# Designing a nanobody against Replication factor A protein 3

The target is Replication factor A protein 3 from the fungus *Sistotremastrum*, part of a complex that binds single-stranded DNA; the sequence used may be one domain of it. All structures and outcomes here are computed, not measured, so whether any of these designs binds is unknown.

Target sequence: MAQIEDVRINGKMMGEYVGKIARMVGKVNRVVDRSAVFTTSDGMTISVTLLPDAKITDTIVEFVGQVVNDTTLKMLAVYNMGDDEDLLSVVDQTVELIHKPQFSNMFY

The binder is a nanobody of 119 residues, counted straight along the chain, not by an antibody numbering scheme.

Starting design: QVKLQESGGGLVQPGGSLRLSCASSVPISLAYRMGWYRQAPGKQRELVAGIFGNGSPFYADSVKGRFTISRDDAKNTVFLQMNSLTTEDTAVYYCNALIIYYGRFSLYWGQGTQVTVSS

Computed backbone of the complex, before any changes:
Amino acid sequence: MAQIEDVRINGKMMGEYVGKIARMVGKVNRVVDRSAVFTTSDGMTISVTLLPDAKITDTIVEFVGQVVNDTTLKMLAVYNMGDDEDLLSVVDQTVELIHKPQFSNMFY
Amino acid sequence: QVKLQESGGGLVQPGGSLRLSCASSVPISLAYRMGWYRQAPGKQRELVAGIFGNGSPFYADSVKGRFTISRDDAKNTVFLQMNSLTTEDTAVYYCNALIIYYGRFSLYWGQGTQVTVSS
């Protein structure tokens, strides 16, 4: 089972992580049944399959989940992070940085 | 509540230097990253430089080689040394902090300090 410090990714990275657990910060556009329409930190629209008891109270959230394919994440946990859309751009820039070779062994 | 206060902005001639400071109300060792953004009139706010909690700095391409970010954990302060300034560096400079508590990001901004590069 993956740990709480699983790797943070953005939408364009999802294809490389199929079958793996990842963390994704993004914007919840709407929730229909057990599915969220989610804009990733880099602006891609994906579907998140929610747990029955998922509590989404904020526009910006982080999902921890299994990457099903390059457009679908299966939720394991969600963390509400407020409504400040500036967080999306700052987080995306940080995700891009931590995946560069010079930073790949620093996971803050 | 985390508060960030910038200082050190001002008017400077092209080719000149300025040093910006950002004082934090909490230990900067708690930040996942601290950084500087800037916003020129009519433009979107853009990343200038940052520093991760382990001390590793990063820079936008437009400022590499001219700007240096550093931190002093004892003073709870992050610095941006800006050398070889051009008129294109004119902007309001904002300090920011990205902090993680138990898997949650919190983002804090300072109020900004004006930097004007003009003859």

In the modelled complex, the starting design leans mainly on a target helix. Its CDR3 carries Phe105, which sits among the target's Arg8, Val25, Met81, Leu87 and Val91, and Leu107, which lies against the target's Asp86, Leu87 and Val90. CDR2 places Phe52 on Leu97, Ile98 and Phe103, with Phe58 also on Leu97. CDR1 offers Tyr32 and Arg33 to Thr94. At the edge, framework residue Arg45 forms a salt bridge with Asp86, and Tyr37 hydrogen-bonds to Gln93. Each variant below changes the running best, meaning the best design so far.

1. Problem: Ile100 in CDR3 has only a light touch on the target's Arg8. Would a larger side chain that can hydrogen-bond do more, as in I100Y? Solution: The variant is far less likely to bind, by the model, and the starting design stays the running best. Tyr100 has no reliably predicted position, so there are no contacts to explain the result; the added bulk may be hard to place in this setting.

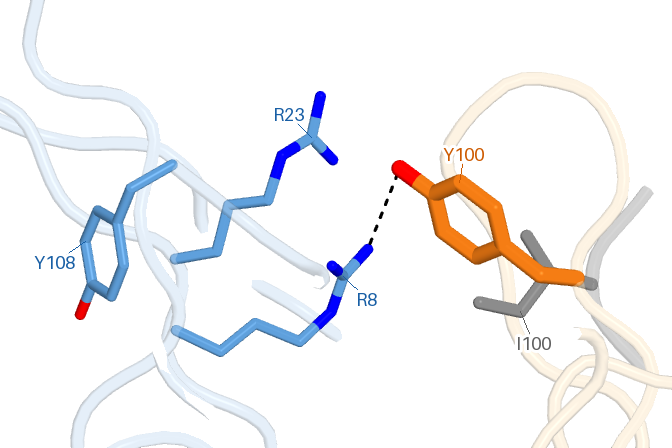
Close-up of I100Y, with the old side chain in gray, the new one in orange and the target's Arg8, Arg23 and Tyr108 in blue. Each close-up shows one of several predicted models, with close polar atoms joined by dashes; the text goes by what most predictions agree on, which may be fewer bonds.

2. Problem: Leu98 in CDR3 lies lightly against the target's Leu87, Val90 and Thr94. Can an aromatic ring with a hydroxyl take its place, as in L98Y? Solution: By the model, this variant is far less likely to bind, and the mutation is dropped. The prediction gives no dependable placement for Tyr98. One possible reason is that a bulkier, more polar side chain suits these mostly nonpolar neighbors poorly.

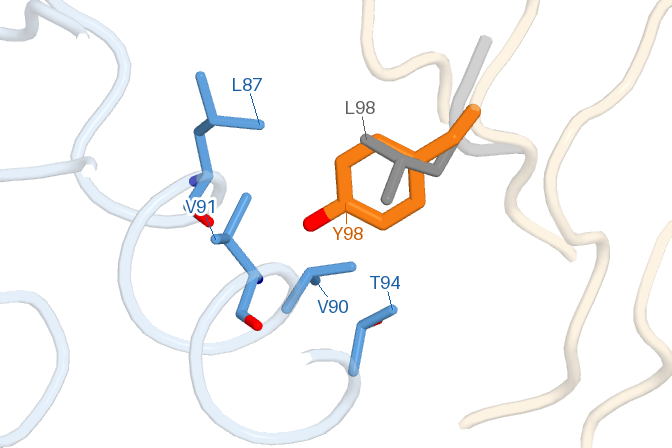
Close-up of L98Y, the variant laid onto the earlier design's pose, with the target's Leu87, Val90, Val91 and Thr94.

3. Problem: Phe105 reaches five target residues: Arg8, Val25, Met81, Leu87 and Val91. Does the site need the ring, or will a smaller nonpolar side chain serve, as in F105L? Solution: The variant is about as likely to bind as the running best, by the model, so Phe105 stays. Leu105 keeps only Arg8 and Met81, and Leu107 loses Asp86, while the backbone of Gly103 gains a hydrogen bond to Arg8. Staying nonpolar may be what keeps the swap tolerable.

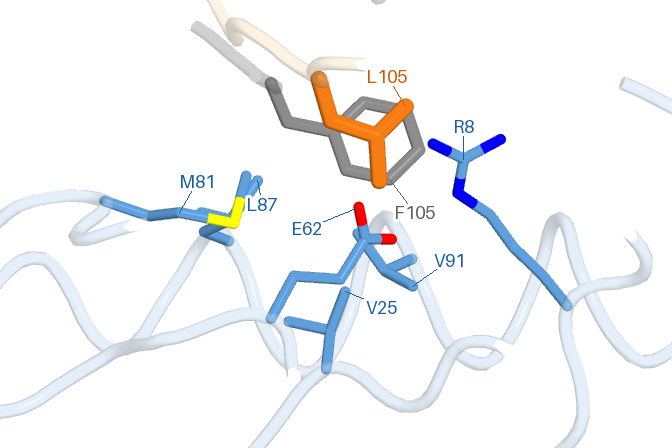
Close-up of F105L, with the target's Arg8, Val25, Glu62, Met81, Leu87 and Val91.

4. Problem: Leu107 rests on the target's Asp86, Leu87 and Val90, Leu98 grazes Leu87, Val90 and Thr94, Ile100 grazes Arg8, and Gly53 has no steady contact. What if all four change, as in G53L + L98T + I100E + L107Y? Solution: The model rates this variant far less likely to bind, and none of the mutations is kept. No trustworthy contacts are predicted for the new residues. Polar groups facing Leu87 and Val90 are a plausible cause, but the four changes cannot be told apart.

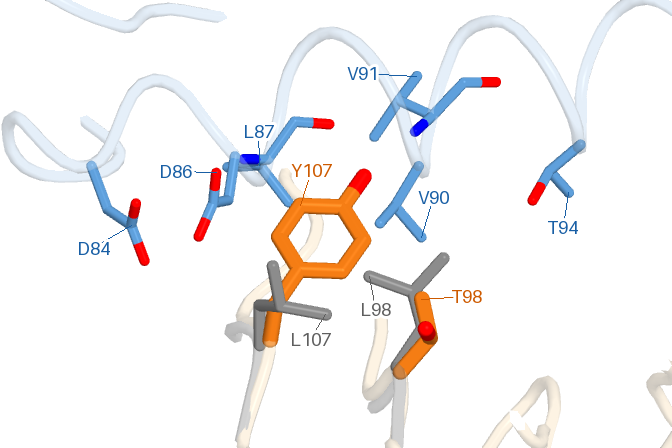
Close-up of L98T and L107Y, the variant laid onto the earlier design's pose, with the target's Asp84, Asp86, Leu87, Val90, Val91 and Thr94.

5. Problem: Gly103 in CDR3 has no side chain, and only its backbone hydrogen-bonds to the target's Arg23. Would a polar side chain add something, as in G103N? Solution: Yes, in the prediction: the variant is more likely to bind, by the model, and G103N is carried forward. Asn103 hydrogen-bonds to Arg23 and also rests on Tyr79. Next to it, Arg104 leaves Tyr79 and forms a salt bridge with Asp58. The likely reason is that asparagine supplies polar contacts that glycine cannot.

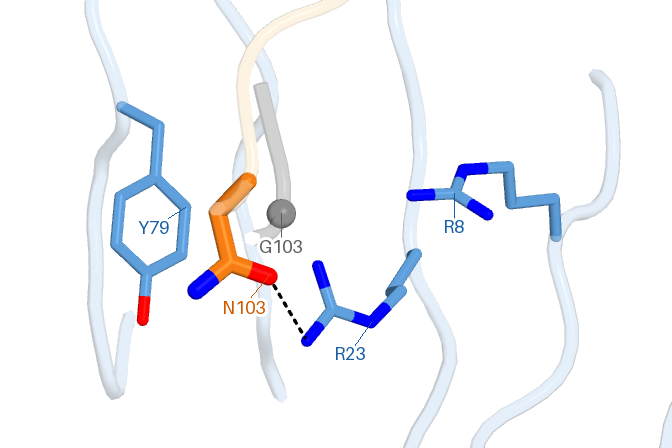
Close-up of G103N, with the target's Arg8, Arg23 and Tyr79.

6. Problem: Pro57 in CDR2 only skims the target's Phe103. Does a small polar residue do better there, as in P57T? Solution: The variant is less likely to bind, by the model, and Pro57 remains. Thr57 has the same slight contact with Phe103. Elsewhere Leu47 reaches Gln93 and Phe52 reaches Thr94, but Arg33 loses its hydrogen bond to Thr94 and Arg104 its salt bridge with Asp58. With gains and losses both at a distance, the contacts do not settle the cause.

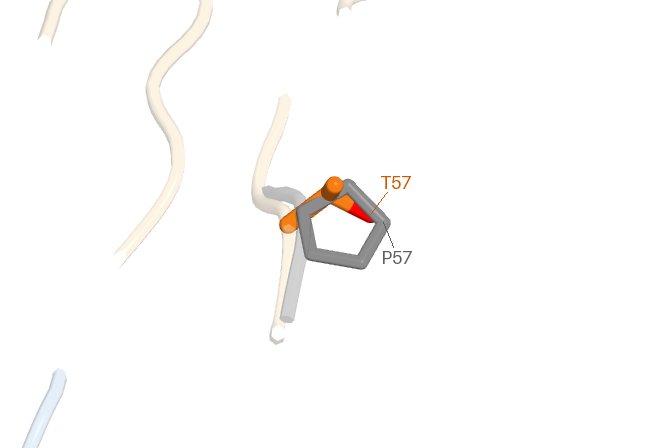
Close-up of P57T, where no target residue is close enough to be drawn.

7. Problem: Ser56 in CDR2 sits against the target's Phe103. Is its side chain useful, or would none at all be better, as in S56G? Solution: The model makes this variant more likely to bind, and S56G joins the running best. Gly56 makes only faint contact with Phe103 and Met106, so the gain does not come from added contact. Perhaps serine's polar group was poorly matched to these nonpolar neighbors.

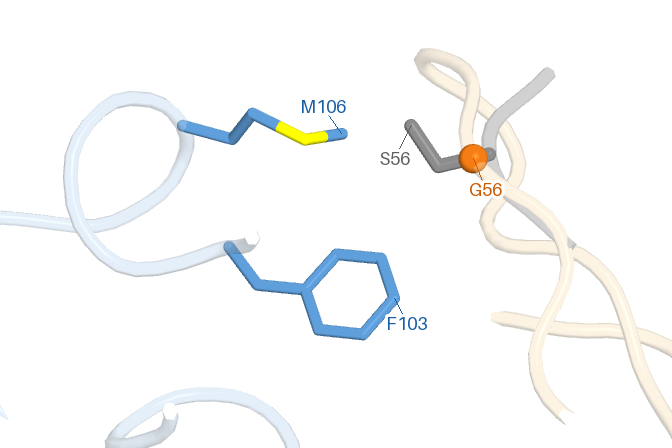
Close-up of S56G, with the target's Phe103 and Met106.

8. Problem: Arg33 in CDR1 both hydrogen-bonds to and rests on the target's Thr94. Is that worth more than a nonpolar ring, as in R33F? Solution: The ring comes out ahead: the variant is more likely to bind, by the model, and R33F is kept. Phe33 gives up the hydrogen bond but covers both Thr94 and Leu97. Phe52 also gains Thr94, and Leu98 now settles on Leu87 and Val91. An uncharged aromatic side chain probably suits Leu97 better than arginine does.

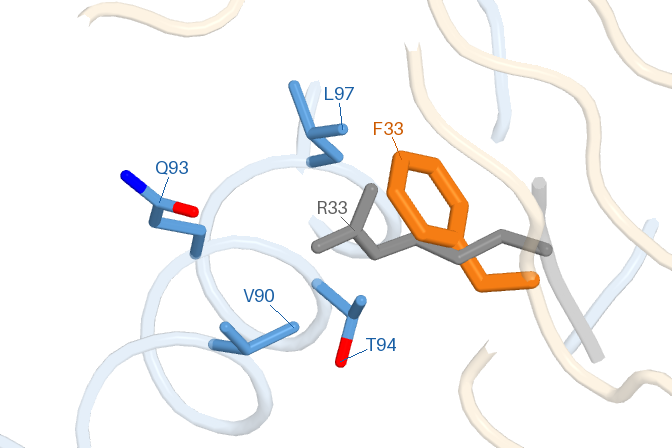
Close-up of R33F, with the target's Val90, Gln93, Thr94 and Leu97.

9. Problem: Arg104 in CDR3 forms a salt bridge with the target's Asp58 and lies along Met81. Does another positive side chain work equally well, as in R104K? Solution: The variant is about as likely to bind, by the model, so Arg104 stays. Lys104 keeps Met81 but loses the salt bridge, and Leu98 loses Leu87. The salt bridge may therefore add little to the predicted binding.

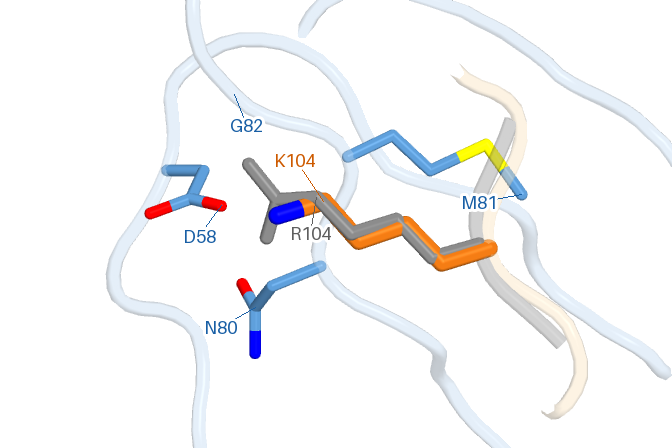
Close-up of R104K, with the target's Asp58, Asn80, Met81 and Gly82.

10. Problem: Gly56 faintly meets the target's Phe103 and Met106, Pro57 skims Phe103, Ile100 grazes Arg8, and Tyr102 has no steady contact. What happens if all four change, as in G56A + P57T + I100Y + Y102N? Solution: This variant is more likely to bind, by the model, and all four mutations are carried forward. Ala56 now sits against Phe103, Met106 and Phe107, Thr57 lightly meets Gln102 and Phe103, and Tyr100 hydrogen-bonds to Arg8. Asn102 still touches nothing steadily, Phe52 loses Phe103 and Leu98 loses Leu87. Alanine's small nonpolar side chain may help, but the gain belongs to the set. P57T and I100Y each did worse alone, on earlier backgrounds.

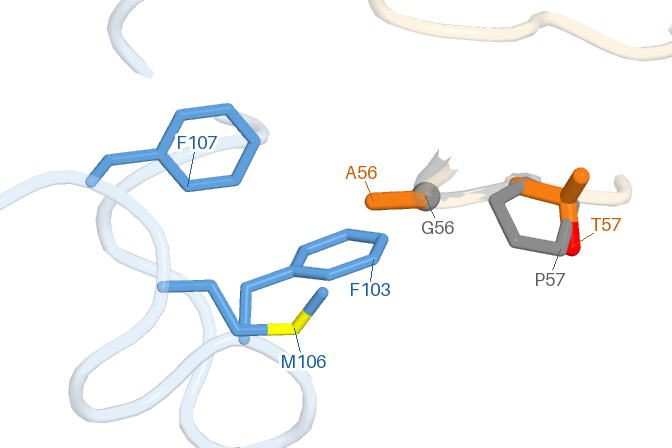
Close-up of G56A and P57T, with the target's Phe103, Met106 and Phe107.

11. Problem: Ser106 in CDR3, between Phe105 and Leu107, only brushes the target's Leu87. Can it be trimmed to glycine, as in S106G? Solution: By the model the variant is far less likely to bind, and Ser106 stays. Gly106 lies lightly near Arg8 instead. So small a change in contact does not explain so large a drop; glycine's extra flexibility is one possible reason.

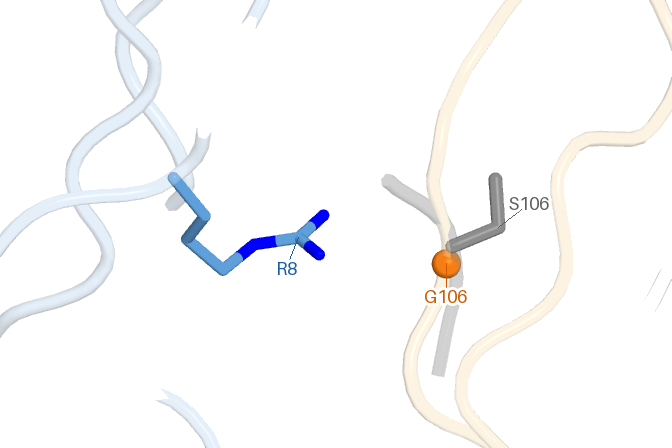
Close-up of S106G, the old binder laid onto the new pose, with the target's Arg8.

12. Problem: Tyr32 rests on the target's Thr94, Phe33 on Thr94 and Leu97, Arg104 pairs with Asp58 and lies on Met81, and Phe105 fills its five-residue pocket. Can all four be exchanged, as in Y32T + F33H + R104F + F105W? Solution: The variant is far less likely to bind, by the model, and the running best is unchanged. Trp105 loses Val25 but hydrogen-bonds to Glu62, Phe104 lies on Asn80 and Met81, and Thr32 moves to Phe107. His33 keeps only weak contact with Val90 and Thr94. Losing the nonpolar cover on Leu97 may contribute, though no single mutation can be blamed.

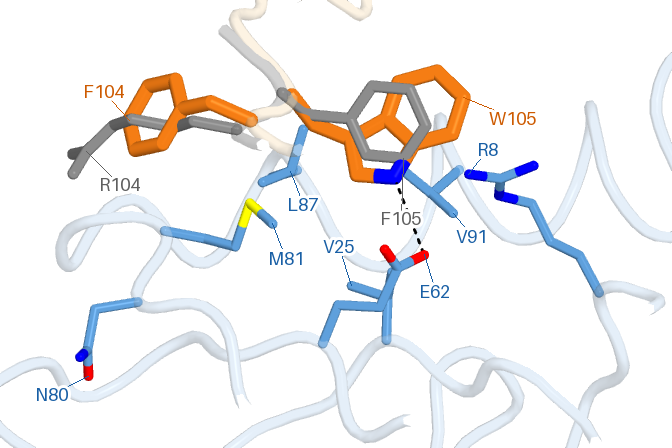
Close-up of R104F and F105W, with the target's Arg8, Val25, Glu62, Asn80, Met81, Leu87 and Val91.

13. Problem: Phe58 covers the target's Leu97, Asn96 slightly meets Val90, Phe105 sits in its pocket, and Leu107 lies on Asp86, Leu87 and Val90. Do close relatives and one new charge fit, as in F58I + N96K + F105Y + L107I? Solution: This variant, too, is far less likely to bind, by the model, and is set aside. The new side chains cannot be placed with confidence. Lysine's charge near Val90 is one suspect, but the test does not separate it from the rest.

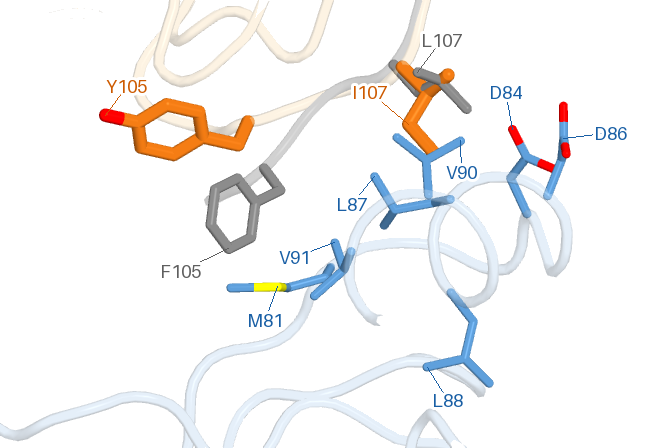
Close-up of F105Y and L107I, the variant laid onto the earlier design's pose, with the target's Met81, Asp84, Asp86, Leu87, Leu88, Val90 and Val91.

14. Problem: Phe58 rests on the target's Leu97, while Ile28, Leu30 and Tyr101 have no steady contact. How much do these four matter, as tested by I28V + L30S + F58Y + Y101A? Solution: The variant is about as likely to bind, by the model, and the running best stands. Tyr58 still covers Leu97, and the other three remain free of the target. Keeping an aromatic ring at 58 probably preserves what matters there.

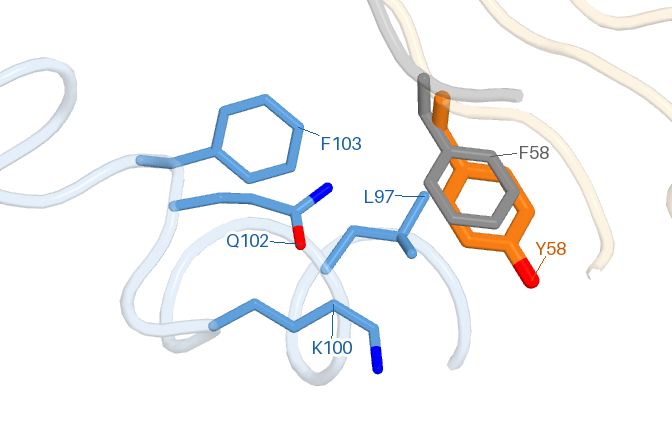
Close-up of F58Y, with the target's Leu97, Lys100, Gln102 and Phe103.

15. Problem: Phe52 in CDR2 now touches the target's Thr94, Leu97, Ile98 and Phe107. Would adding a hydroxyl to the ring help, as in F52Y? Solution: The variant is far less likely to bind, by the model, and Phe52 stays. Tyr52 gains contact with Gln93, including a hydrogen bond, but loses Ile98 and Phe107. Asn54 also loses its hydrogen bond to the backbone of Met106. The polar hydroxyl is probably a poor match for this nonpolar spot.

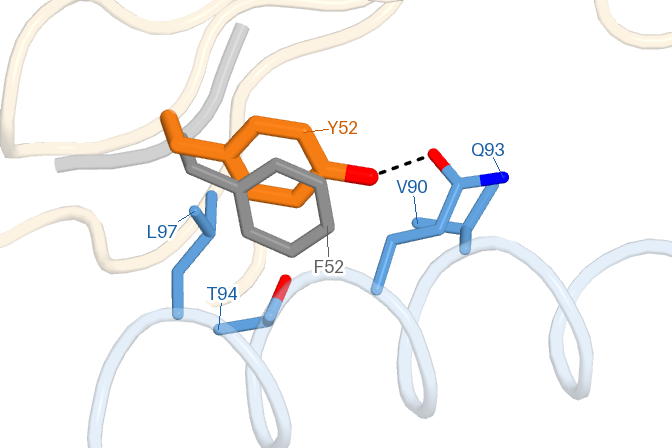
Close-up of F52Y, the old binder laid onto the new pose, with the target's Val90, Gln93, Thr94 and Leu97.

16. Problem: Does that same Phe52 need its ring, or is any nonpolar side chain enough, as in F52I? Solution: The variant is less likely to bind, by the model, and is not kept. Ile52 holds on to Leu97 and Ile98 but loses Thr94 and Phe107, and Asn54 again loses the backbone of Met106. The smaller, ringless side chain probably covers too little.

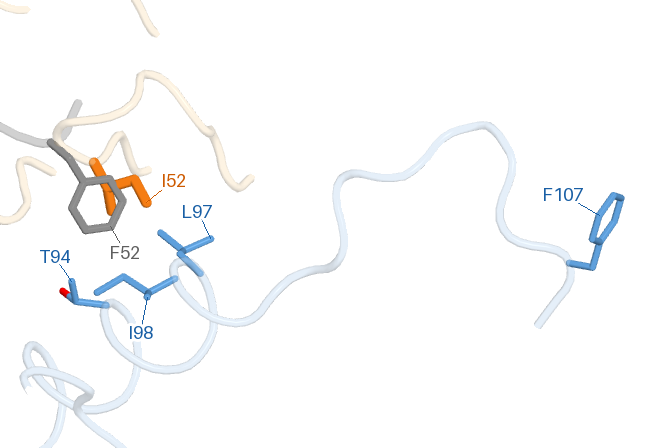
Close-up of F52I, with the target's Thr94, Leu97, Ile98 and Phe107.

17. Problem: Phe105 has the target's Arg8 beside it, along with Val25, Met81, Leu87 and Val91. Could a negative charge exploit the arginine, as in F105D? Solution: The variant is far less likely to bind, by the model, and Phe105 stays. Asp105 does form salt bridges with Arg8 and Arg23, and its backbone hydrogen-bonds to both, but the whole pose shifts. The likely reason is that a charge cannot replace nonpolar contact here, whereas leucine at least stayed nonpolar.

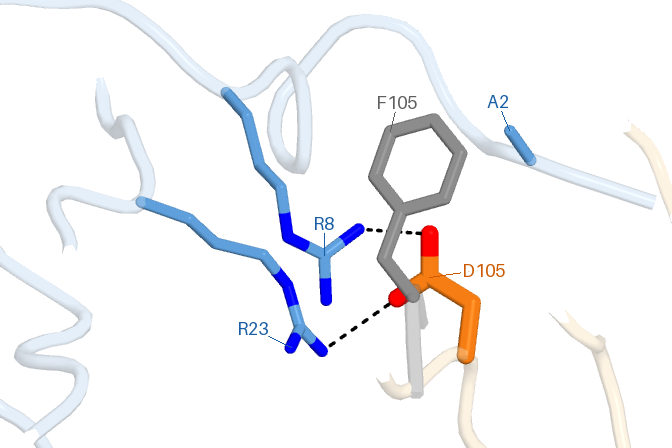
Close-up of F105D, the old binder laid onto the new pose, with the target's Ala2, Arg8 and Arg23.

18. Problem: Tyr32 sits on the target's Thr94, Phe33 on Thr94 and Leu97, Thr57 lightly on Gln102 and Phe103, and Leu107 on Asp86, Leu87 and Val90. Can these change together, as in Y32Q + F33D + T57W + L107V? Solution: The variant is far less likely to bind, by the model, and the running best is unchanged. None of the new side chains has a reliable predicted position. A negative charge facing Leu97 is a reasonable suspect, but not an isolated one.

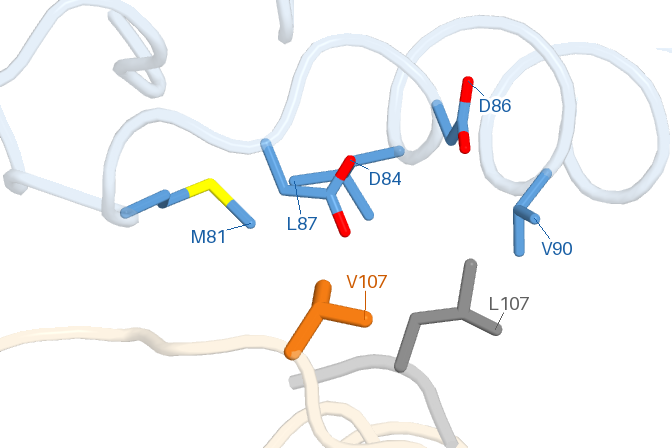
Close-up of L107V, with the target's Met81, Asp84, Asp86, Leu87 and Val90.

The overall best is therefore the variant from paragraph 10. Relative to the start it carries R33F + S56A + P57T + I100Y + Y102N + G103N, and by the model it is far more likely to bind than the starting design.

Final design: QVKLQESGGGLVQPGGSLRLSCASSVPISLAYFMGWYRQAPGKQRELVAGIFGNGATFYADSVKGRFTISRDDAKNTVFLQMNSLTTEDTAVYYCNALIYYNNRFSLYWGQGTQVTVSS

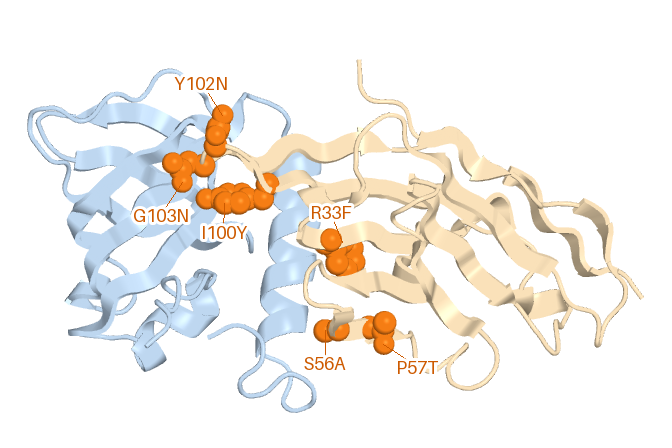
The whole final complex, with the target in pale blue, the binder in pale orange and the side chains that differ from the start as orange spheres.

What does this target want from a binder? The predictions favor a nonpolar core on the helix that carries Leu87, Val91 and Leu97. Position 52 has the clearest demand: phenylalanine, since both tyrosine and isoleucine do worse alone. Position 105 wants a nonpolar side chain; phenylalanine and leucine come out level, while aspartate fails despite its new salt bridges. Position 33 prefers phenylalanine to arginine, and position 58 accepts phenylalanine or tyrosine.

Near Phe103 and Met106, position 56 should be small: glycine beats serine, and alanine arrives within a successful set. Polar chemistry pays at the rim, where asparagine at 103 improves on glycine, and position 104 takes arginine or lysine. Serine at 106 is best left alone.

Other lessons are less firm. Leucine at 98 looks worth keeping, as tyrosine fails alone. Leucine at 107 and tyrosine at 32 were replaced only within failing groups, so their own importance is unproven. Tyrosine at 100 and threonine at 57 are favored only in the company of other mutations. Above all, the predictions advise against putting charge or extra polarity into the nonpolar core, even when a new hydrogen bond or salt bridge seems to justify it.